# Minibinder substitutions against a bacterial MPN domain-containing protein

The target was a bacterial MPN domain-containing protein.

Target sequence: MRIQRAESPARLNGHEAARRFFAQCLSEPGASTQERLWVAHLDQEARCMQLSSHDGGVGEVEMPVRDIIRDAARLGSAGVVLAHNHPSGDARPSEADCRATRRLALAAEAIDLMVVDHLIFGDSDCTSLRRMGLL

Starting binder sequence: SREPVYAGMTPAEQPEDRRLERILLAARWLVQEPVDADRRAGAGDPDVRELVRLADLATAAHEKGDYRSTAAYLKETVLRLGAR

This is the structural model for those sequences.
């Protein structure tokens, strides 16, 4: 698990801020060689309180619903932003990506946790399920 | 634009009945995974039985229009799923 450095926590208060935040995660050595899911837990002001990562693709590895709910309850998260990469280079979401994300978002609502967005990174582009109307 | 959703984290309101129905559907889908796993293992896990009981209580409360109880049972169901 990786936490924002000791400076002021990153604020993920818009698509571009979130994209830039997760693009940094992908720029680390070895980070983009396999499918990986990042989960950023946000407070009421969209400050990142915790960043978690999970190996495996959303379409091939189950959404870590239990981990996300457990962490959110512990942290008092107001929201989460999800991000994962497609090593194929294609940033388009799969049906499985969409279904898993929507299922998580509905369950999270039961505990007043908002799934703010899910970003998917390809070789040179990034898509947003929220902006595509899929979330 | 989708940017206000990021900034506000306040999605458009919807009727409580409809909101809870959607959450209930998602919770029941998620509960089915451990139910199926428990059945395959033949374990008879009491924690799985409790998840089912809570989901059934939420369903019954929703059918009666008792949305306060519906929400409470759904919250407990989802938190219990997370604690597994």

All structures and outcomes described here were predicted by a model, and none was measured in an experiment.

## The binder's N-terminus and the surface around target Arg66

The first candidate, R2S, left predicted affinity about the same. In the binder's N-terminal loop, neither the long, charged arginine nor the small serine kept a lasting contact with the target, so there was apparently little to lose. The starting design remained the running best.

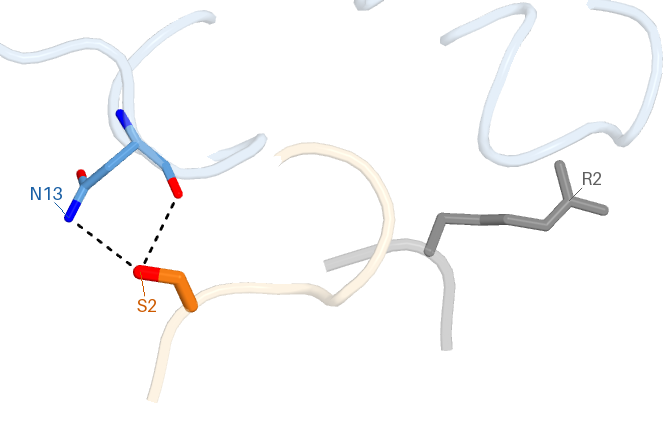
R2S near target Asn13, with the old binder overlaid on the new pose, the old side chain in gray, the new one in orange and the target residue in blue. Here and below, any dashes link polar atoms that lie close in one sampled model; the text counts only contacts that most of the models share.

D47W, in binder helix 3, outperformed the starting design in silico. Asp47 had no stable partner on the target, whereas Trp47 lay against target Arg66. Binder Arg84 also lost its contact with Arg66, which had held two positive charges close together. An indole ring offers arginine a broad surface to rest on, so the gain may have come from new packing, reduced repulsion or both. D47W was carried forward.

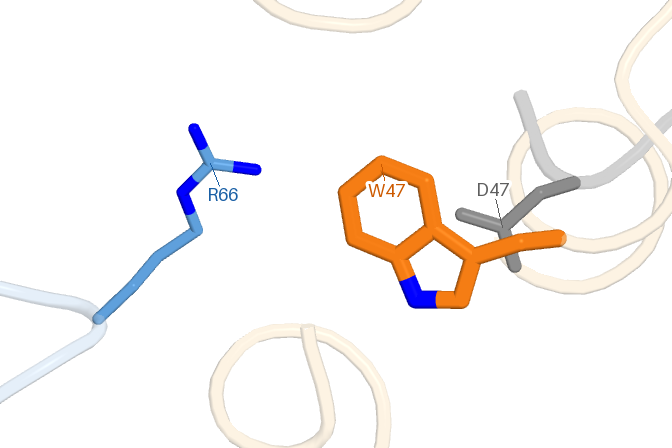
D47W with target Arg66.

With G82Y, in binder helix 4, predicted affinity was far lower. Gly82 had just grazed target Arg66, Ile69 and Arg70. The tyrosine candidate could not be placed reliably on the target, leaving its contacts unknown. Plausibly, the helix passed too close here to fit an aromatic ring where there had been no side chain.

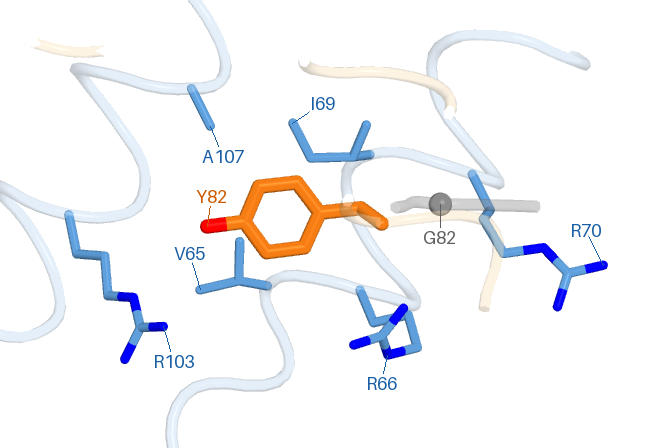
G82Y with target Val65, Arg66, Ile69, Arg70, Arg103 and Ala107.

## Binder helices 1 and 2

The helix 2 substitution I23V underperformed the running best in silico. Binder Ile23 had reached target Leu106, Glu109 and Ala110, while valine, one carbon smaller, kept only the latter two. Elsewhere, binder Met9 exchanged target Met114 for Ala78. Lost hydrophobic packing against Leu106 was the simplest explanation, and isoleucine stayed.

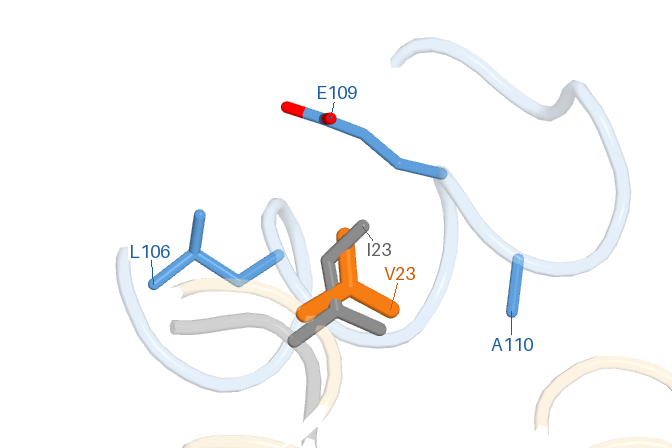
I23V with target Leu106, Glu109 and Ala110.

Predicted affinity hardly moved with V5Y, in binder helix 1. Val5 had only brushed target Asn13 in the running best, and the larger tyrosine rested against target Arg130. The added contact brought no evident benefit, and the substitution was not kept.

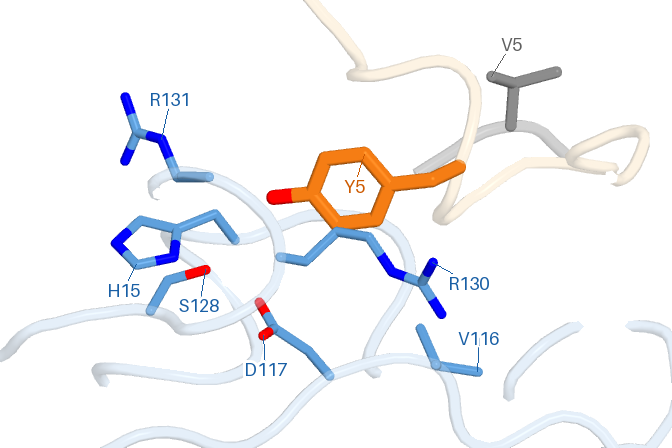
V5Y with target His15, Val116, Asp117 and Arg130 among the residues drawn, and the old binder overlaid on the new pose.

A27V, in binder helix 2, gave higher predicted affinity. Ala27 had made no consistent contact, but valine reached target Ala107, although binder Ile23 lost touch with target Ala110. A target alanine leaves room above it for a larger nonpolar partner, and valine's two methyl groups probably filled that space. The running best became D47W+A27V.

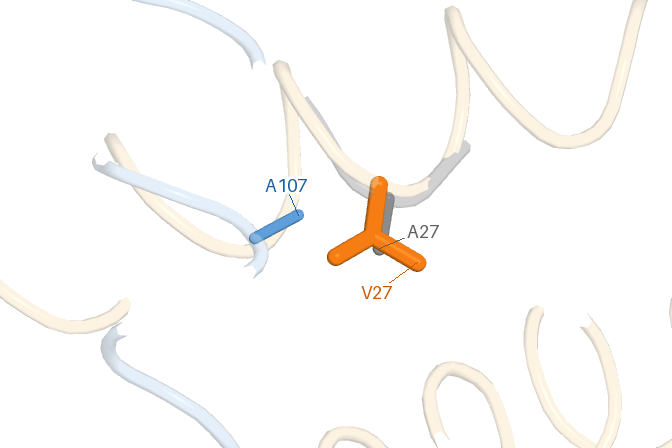
A27V with target Ala107.

The candidate with R19Y, earlier in the same helix, underperformed in silico. Binder Arg19 had formed a salt bridge with target Glu109. Tyrosine still lay against that glutamate and donated a hydrogen bond to it, but a neutral hydroxyl was apparently a poor replacement for a complementary charge. Arg19 was retained.

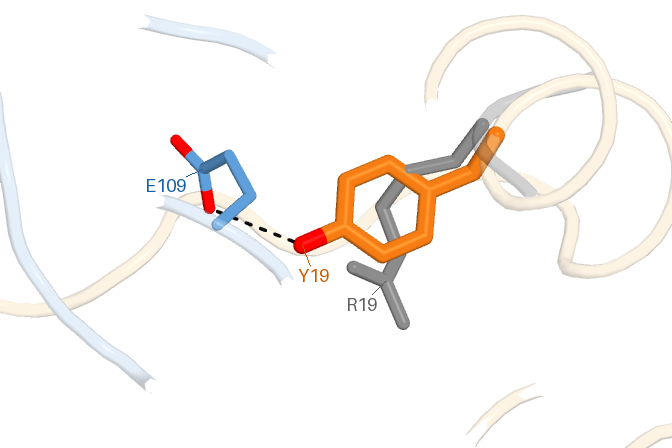
R19Y with target Glu109.

For Y6Q, in binder helix 1, predicted affinity was lower. Tyr6 had nestled among target Asn13, Gly14, His15, Ala18, Val116 and Asp117. Glutamine held none of these contacts, the binder shifted on the target, and binder Val78 lost target Ala110. The flat ring seemed to help seat this design in a way that a flexible amide could not, and tyrosine stayed.

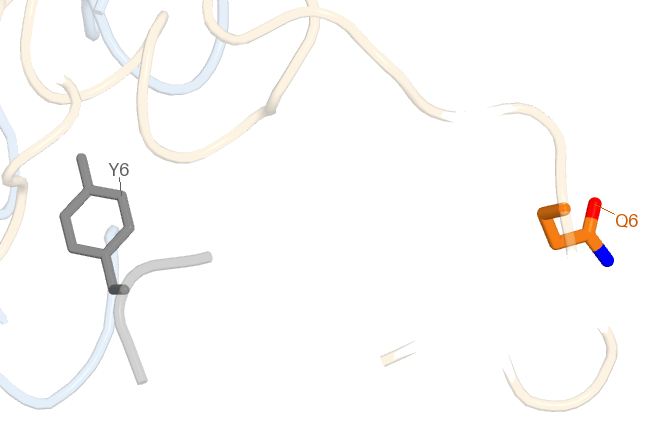
Y6Q with the old binder overlaid on the new pose and no target residue near enough to draw.

## The surface around target Arg103

W29E, in binder helix 2, outperformed the running best in silico by a large margin. Trp29 had leaned on target Arg103, whereas Glu29 made only glancing contact with it. A salt bridge to Arg103 appeared from binder Glu33, one helical turn along, and binder Val5 gained contact with target Val116.

Removing the bulky ring may have freed Arg103 to pair with Glu33, while the added negative charge probably suited the arginine's surroundings. On that reading, much of the substitution's effect came through a neighbor. The running best became D47W+A27V+W29E.

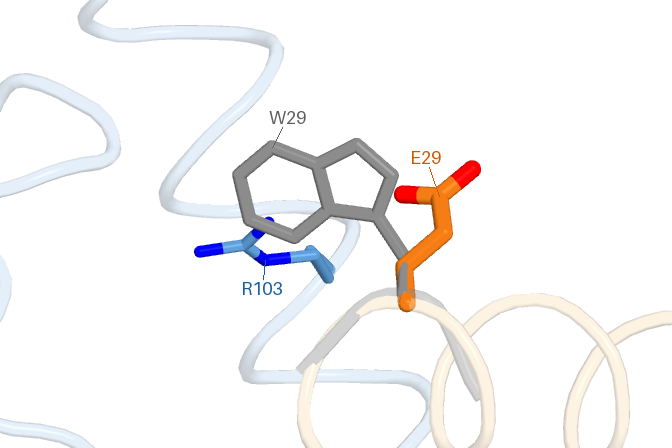
W29E with target Arg103.

At the adjacent binder position, L30Y performed on a par with the running best in silico. Leu30 had contacted target Val65 and Arg103. Tyrosine kept both, added target Leu104 and Ala107, and formed a hydrogen bond to the Leu104 backbone, while binder Val5 lost target Val116. The contacts did not explain why the wider footprint brought no gain. Leucine was retained.

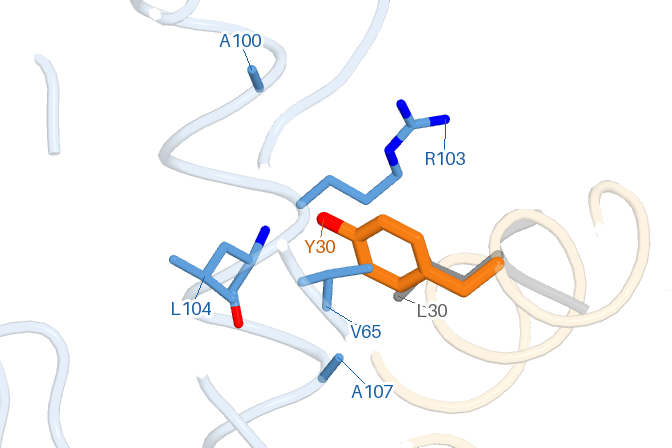
L30Y with target Val65, Ala100, Arg103, Leu104 and Ala107.

## The binder's C-terminal end

R84K made no appreciable difference to predicted affinity. Arg84, the binder's terminal residue, had a backbone hydrogen bond to target Arg66 in the running best, and lysine made no persistent contact. Chain ends are often mobile, so that bond may have been worth little. The substitution was set aside.

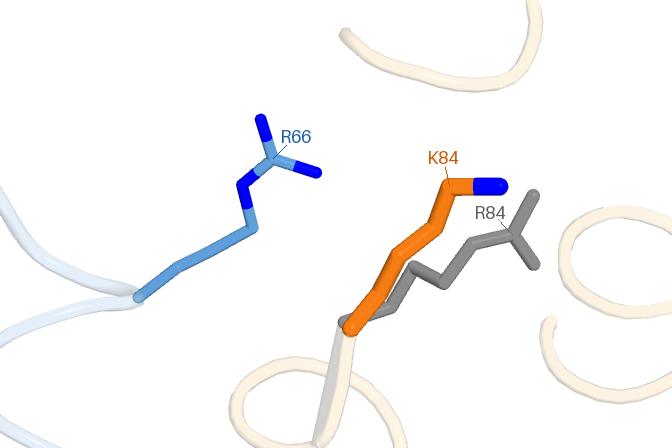
R84K with target Arg66.

Predicted affinity stayed level with L81M, in binder helix 4. Leucine and methionine, both nonpolar and similar in size, each only skimmed target Arg66. A new contact between binder Pro11 and target Met114 brought no clear advantage, and the running best stood.

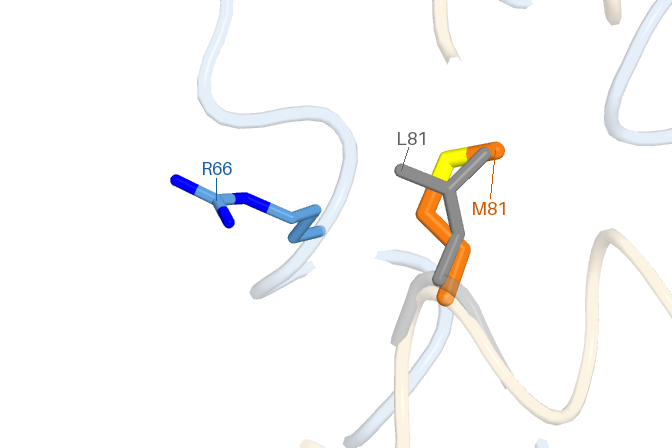
L81M with target Arg66.

## The binder's N-terminal segment and the faces of helices 2 and 4

V5Q roughly matched the running best in silico. Binder Val5 by then rested against target Val116 and Arg130, and glutamine gave up both for a faint touch on target Asn13. Since aromatic and polar replacements had each been tolerated, this helix 1 position appeared to contribute little. Valine stayed.

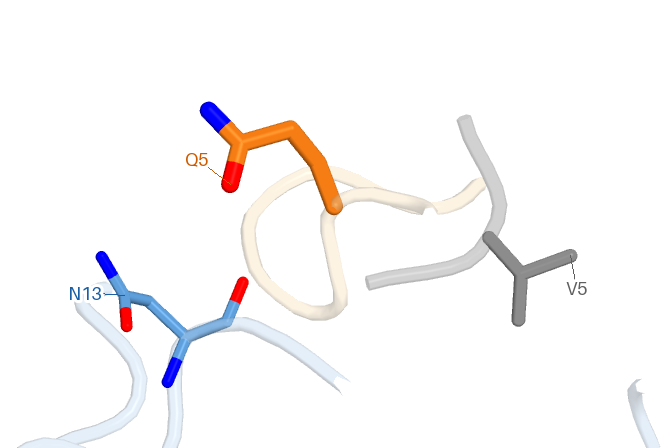
V5Q with target Asn13 and the old binder overlaid on the new pose.

Y6Q was then tried on the running best that included W29E, and predicted affinity was about unchanged. Glutamine again lost all of the tyrosine's contacts, this time including a hydrogen bond to target Asp117. The binder moved on the target, and its Val5 lost target Val116.

The local contacts did not explain why the same substitution had been costly before. The two backgrounds differed only by W29E, so the interactions around target Arg103 may have reduced the binder's reliance on helix 1. Tyr6 remained in the running best.

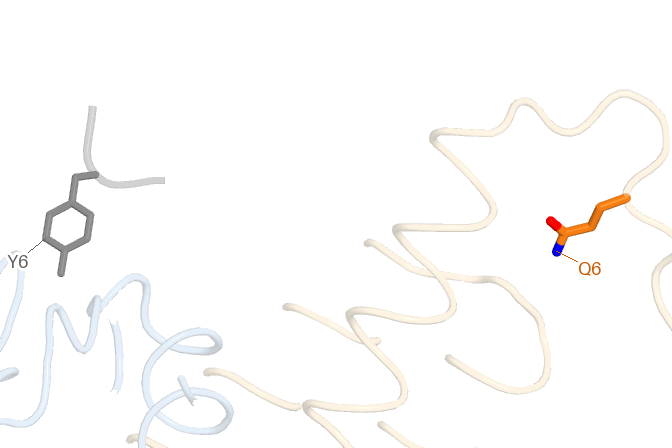
Y6Q after overlay of the old binder on the new pose, with no target residue within drawing distance.

L30V, in binder helix 2, yielded similar predicted affinity and was not kept. Valine preserved the contacts with target Val65 and Arg103. The salt bridge from binder Glu33 to Arg103 disappeared, while binder Glu3 and Ile23 gained contacts with target Gly14 and Ala110, respectively. Either these changes offset one another, or that bridge alone did not account for the benefit of W29E.

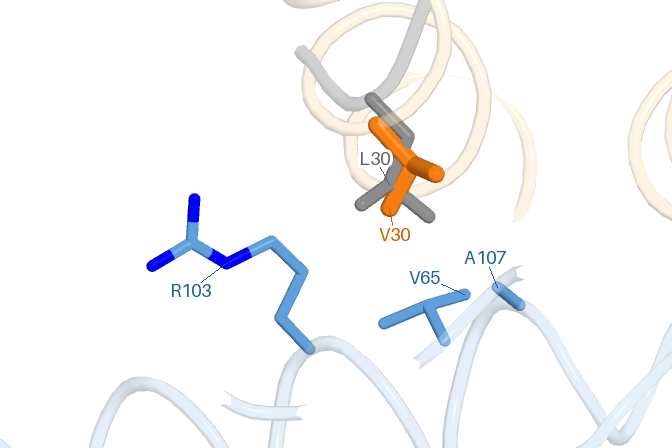
L30V with target Val65, Arg103 and Ala107.

The charge reversal E3R neither outperformed nor underperformed the running best in silico. Neither side chain held a contact with the target from this position in the binder's N-terminal loop, which probably explained why the sign of the charge mattered so little. Glu3 stayed.

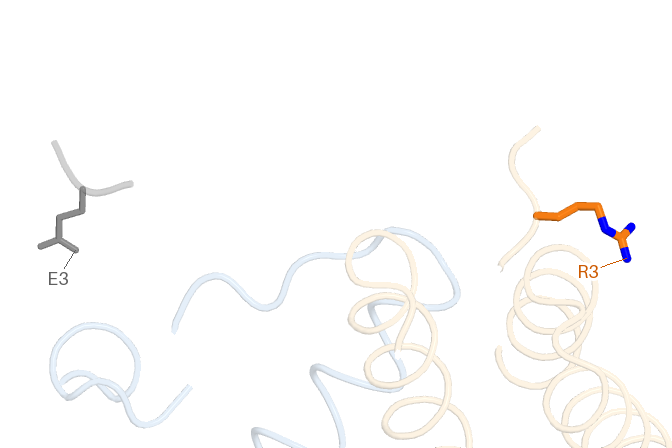
E3R with the old binder overlaid on the new pose and no target residue close enough to show.

With K75W, in binder helix 4, predicted affinity was much lower. Lys75 had lightly touched target Ala110 and Ile111. Tryptophan settled against Ile111, and binder Val5 lost target Val116, but these changes did not explain so large a drop. The ring may have crowded the neighboring helices, or the lysine's charge may have mattered. The substitution was rejected.

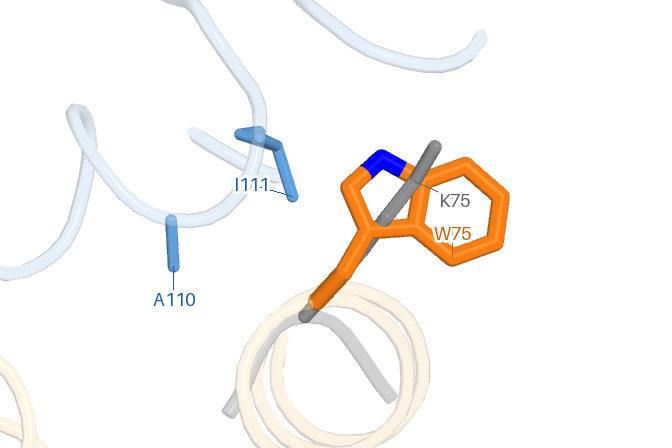
K75W with target Ala110 and Ile111.

## The whole interface

The best design overall carried A27V+W29E+D47W. It far outperformed the starting design in silico, and its interface was predicted with confidence.

Final binder sequence: SREPVYAGMTPAEQPEDRRLERILLAVRELVQEPVDADRRAGAGDPWVRELVRLADLATAAHEKGDYRSTAAYLKETVLRLGAR

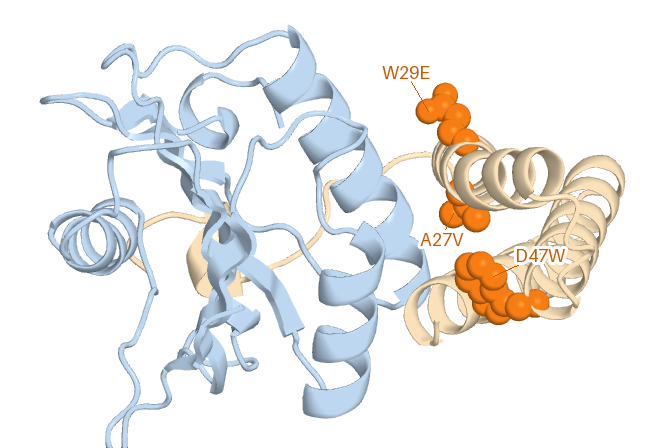
The final complex, with the target in pale blue, the binder in pale orange and the side chains changed by A27V+W29E+D47W as orange spheres.

The predictions favored a binder that covered the target helix from Arg103 to Ile111 with well-fitted nonpolar side chains. Binder position 23 did better with isoleucine, which reached target Leu106, and position 27 with valine, which reached target Ala107. Binder Arg22, Ala26, Val78 and Leu79 also lay on this surface, although they were never varied.

Around that patch, the predictions favored partners suited to the target's charged residues: binder Arg19 opposite target Glu109, glutamate over tryptophan at binder position 29 near target Arg103, and binder Trp47 against target Arg66. Binder Tyr6 supplied a separate aromatic foothold near target His15 and Asp117, though its loss was tolerated once Glu29 was present. Binder positions 2, 3, 5, 30, 81 and 84 accepted the replacements tried without improving.

The changes to avoid, according to the predictions, were shortening binder Ile23, trading the charge of Arg19 for tyrosine and, above all, placing bulky aromatic rings at Lys75 or Gly82 of binder helix 4.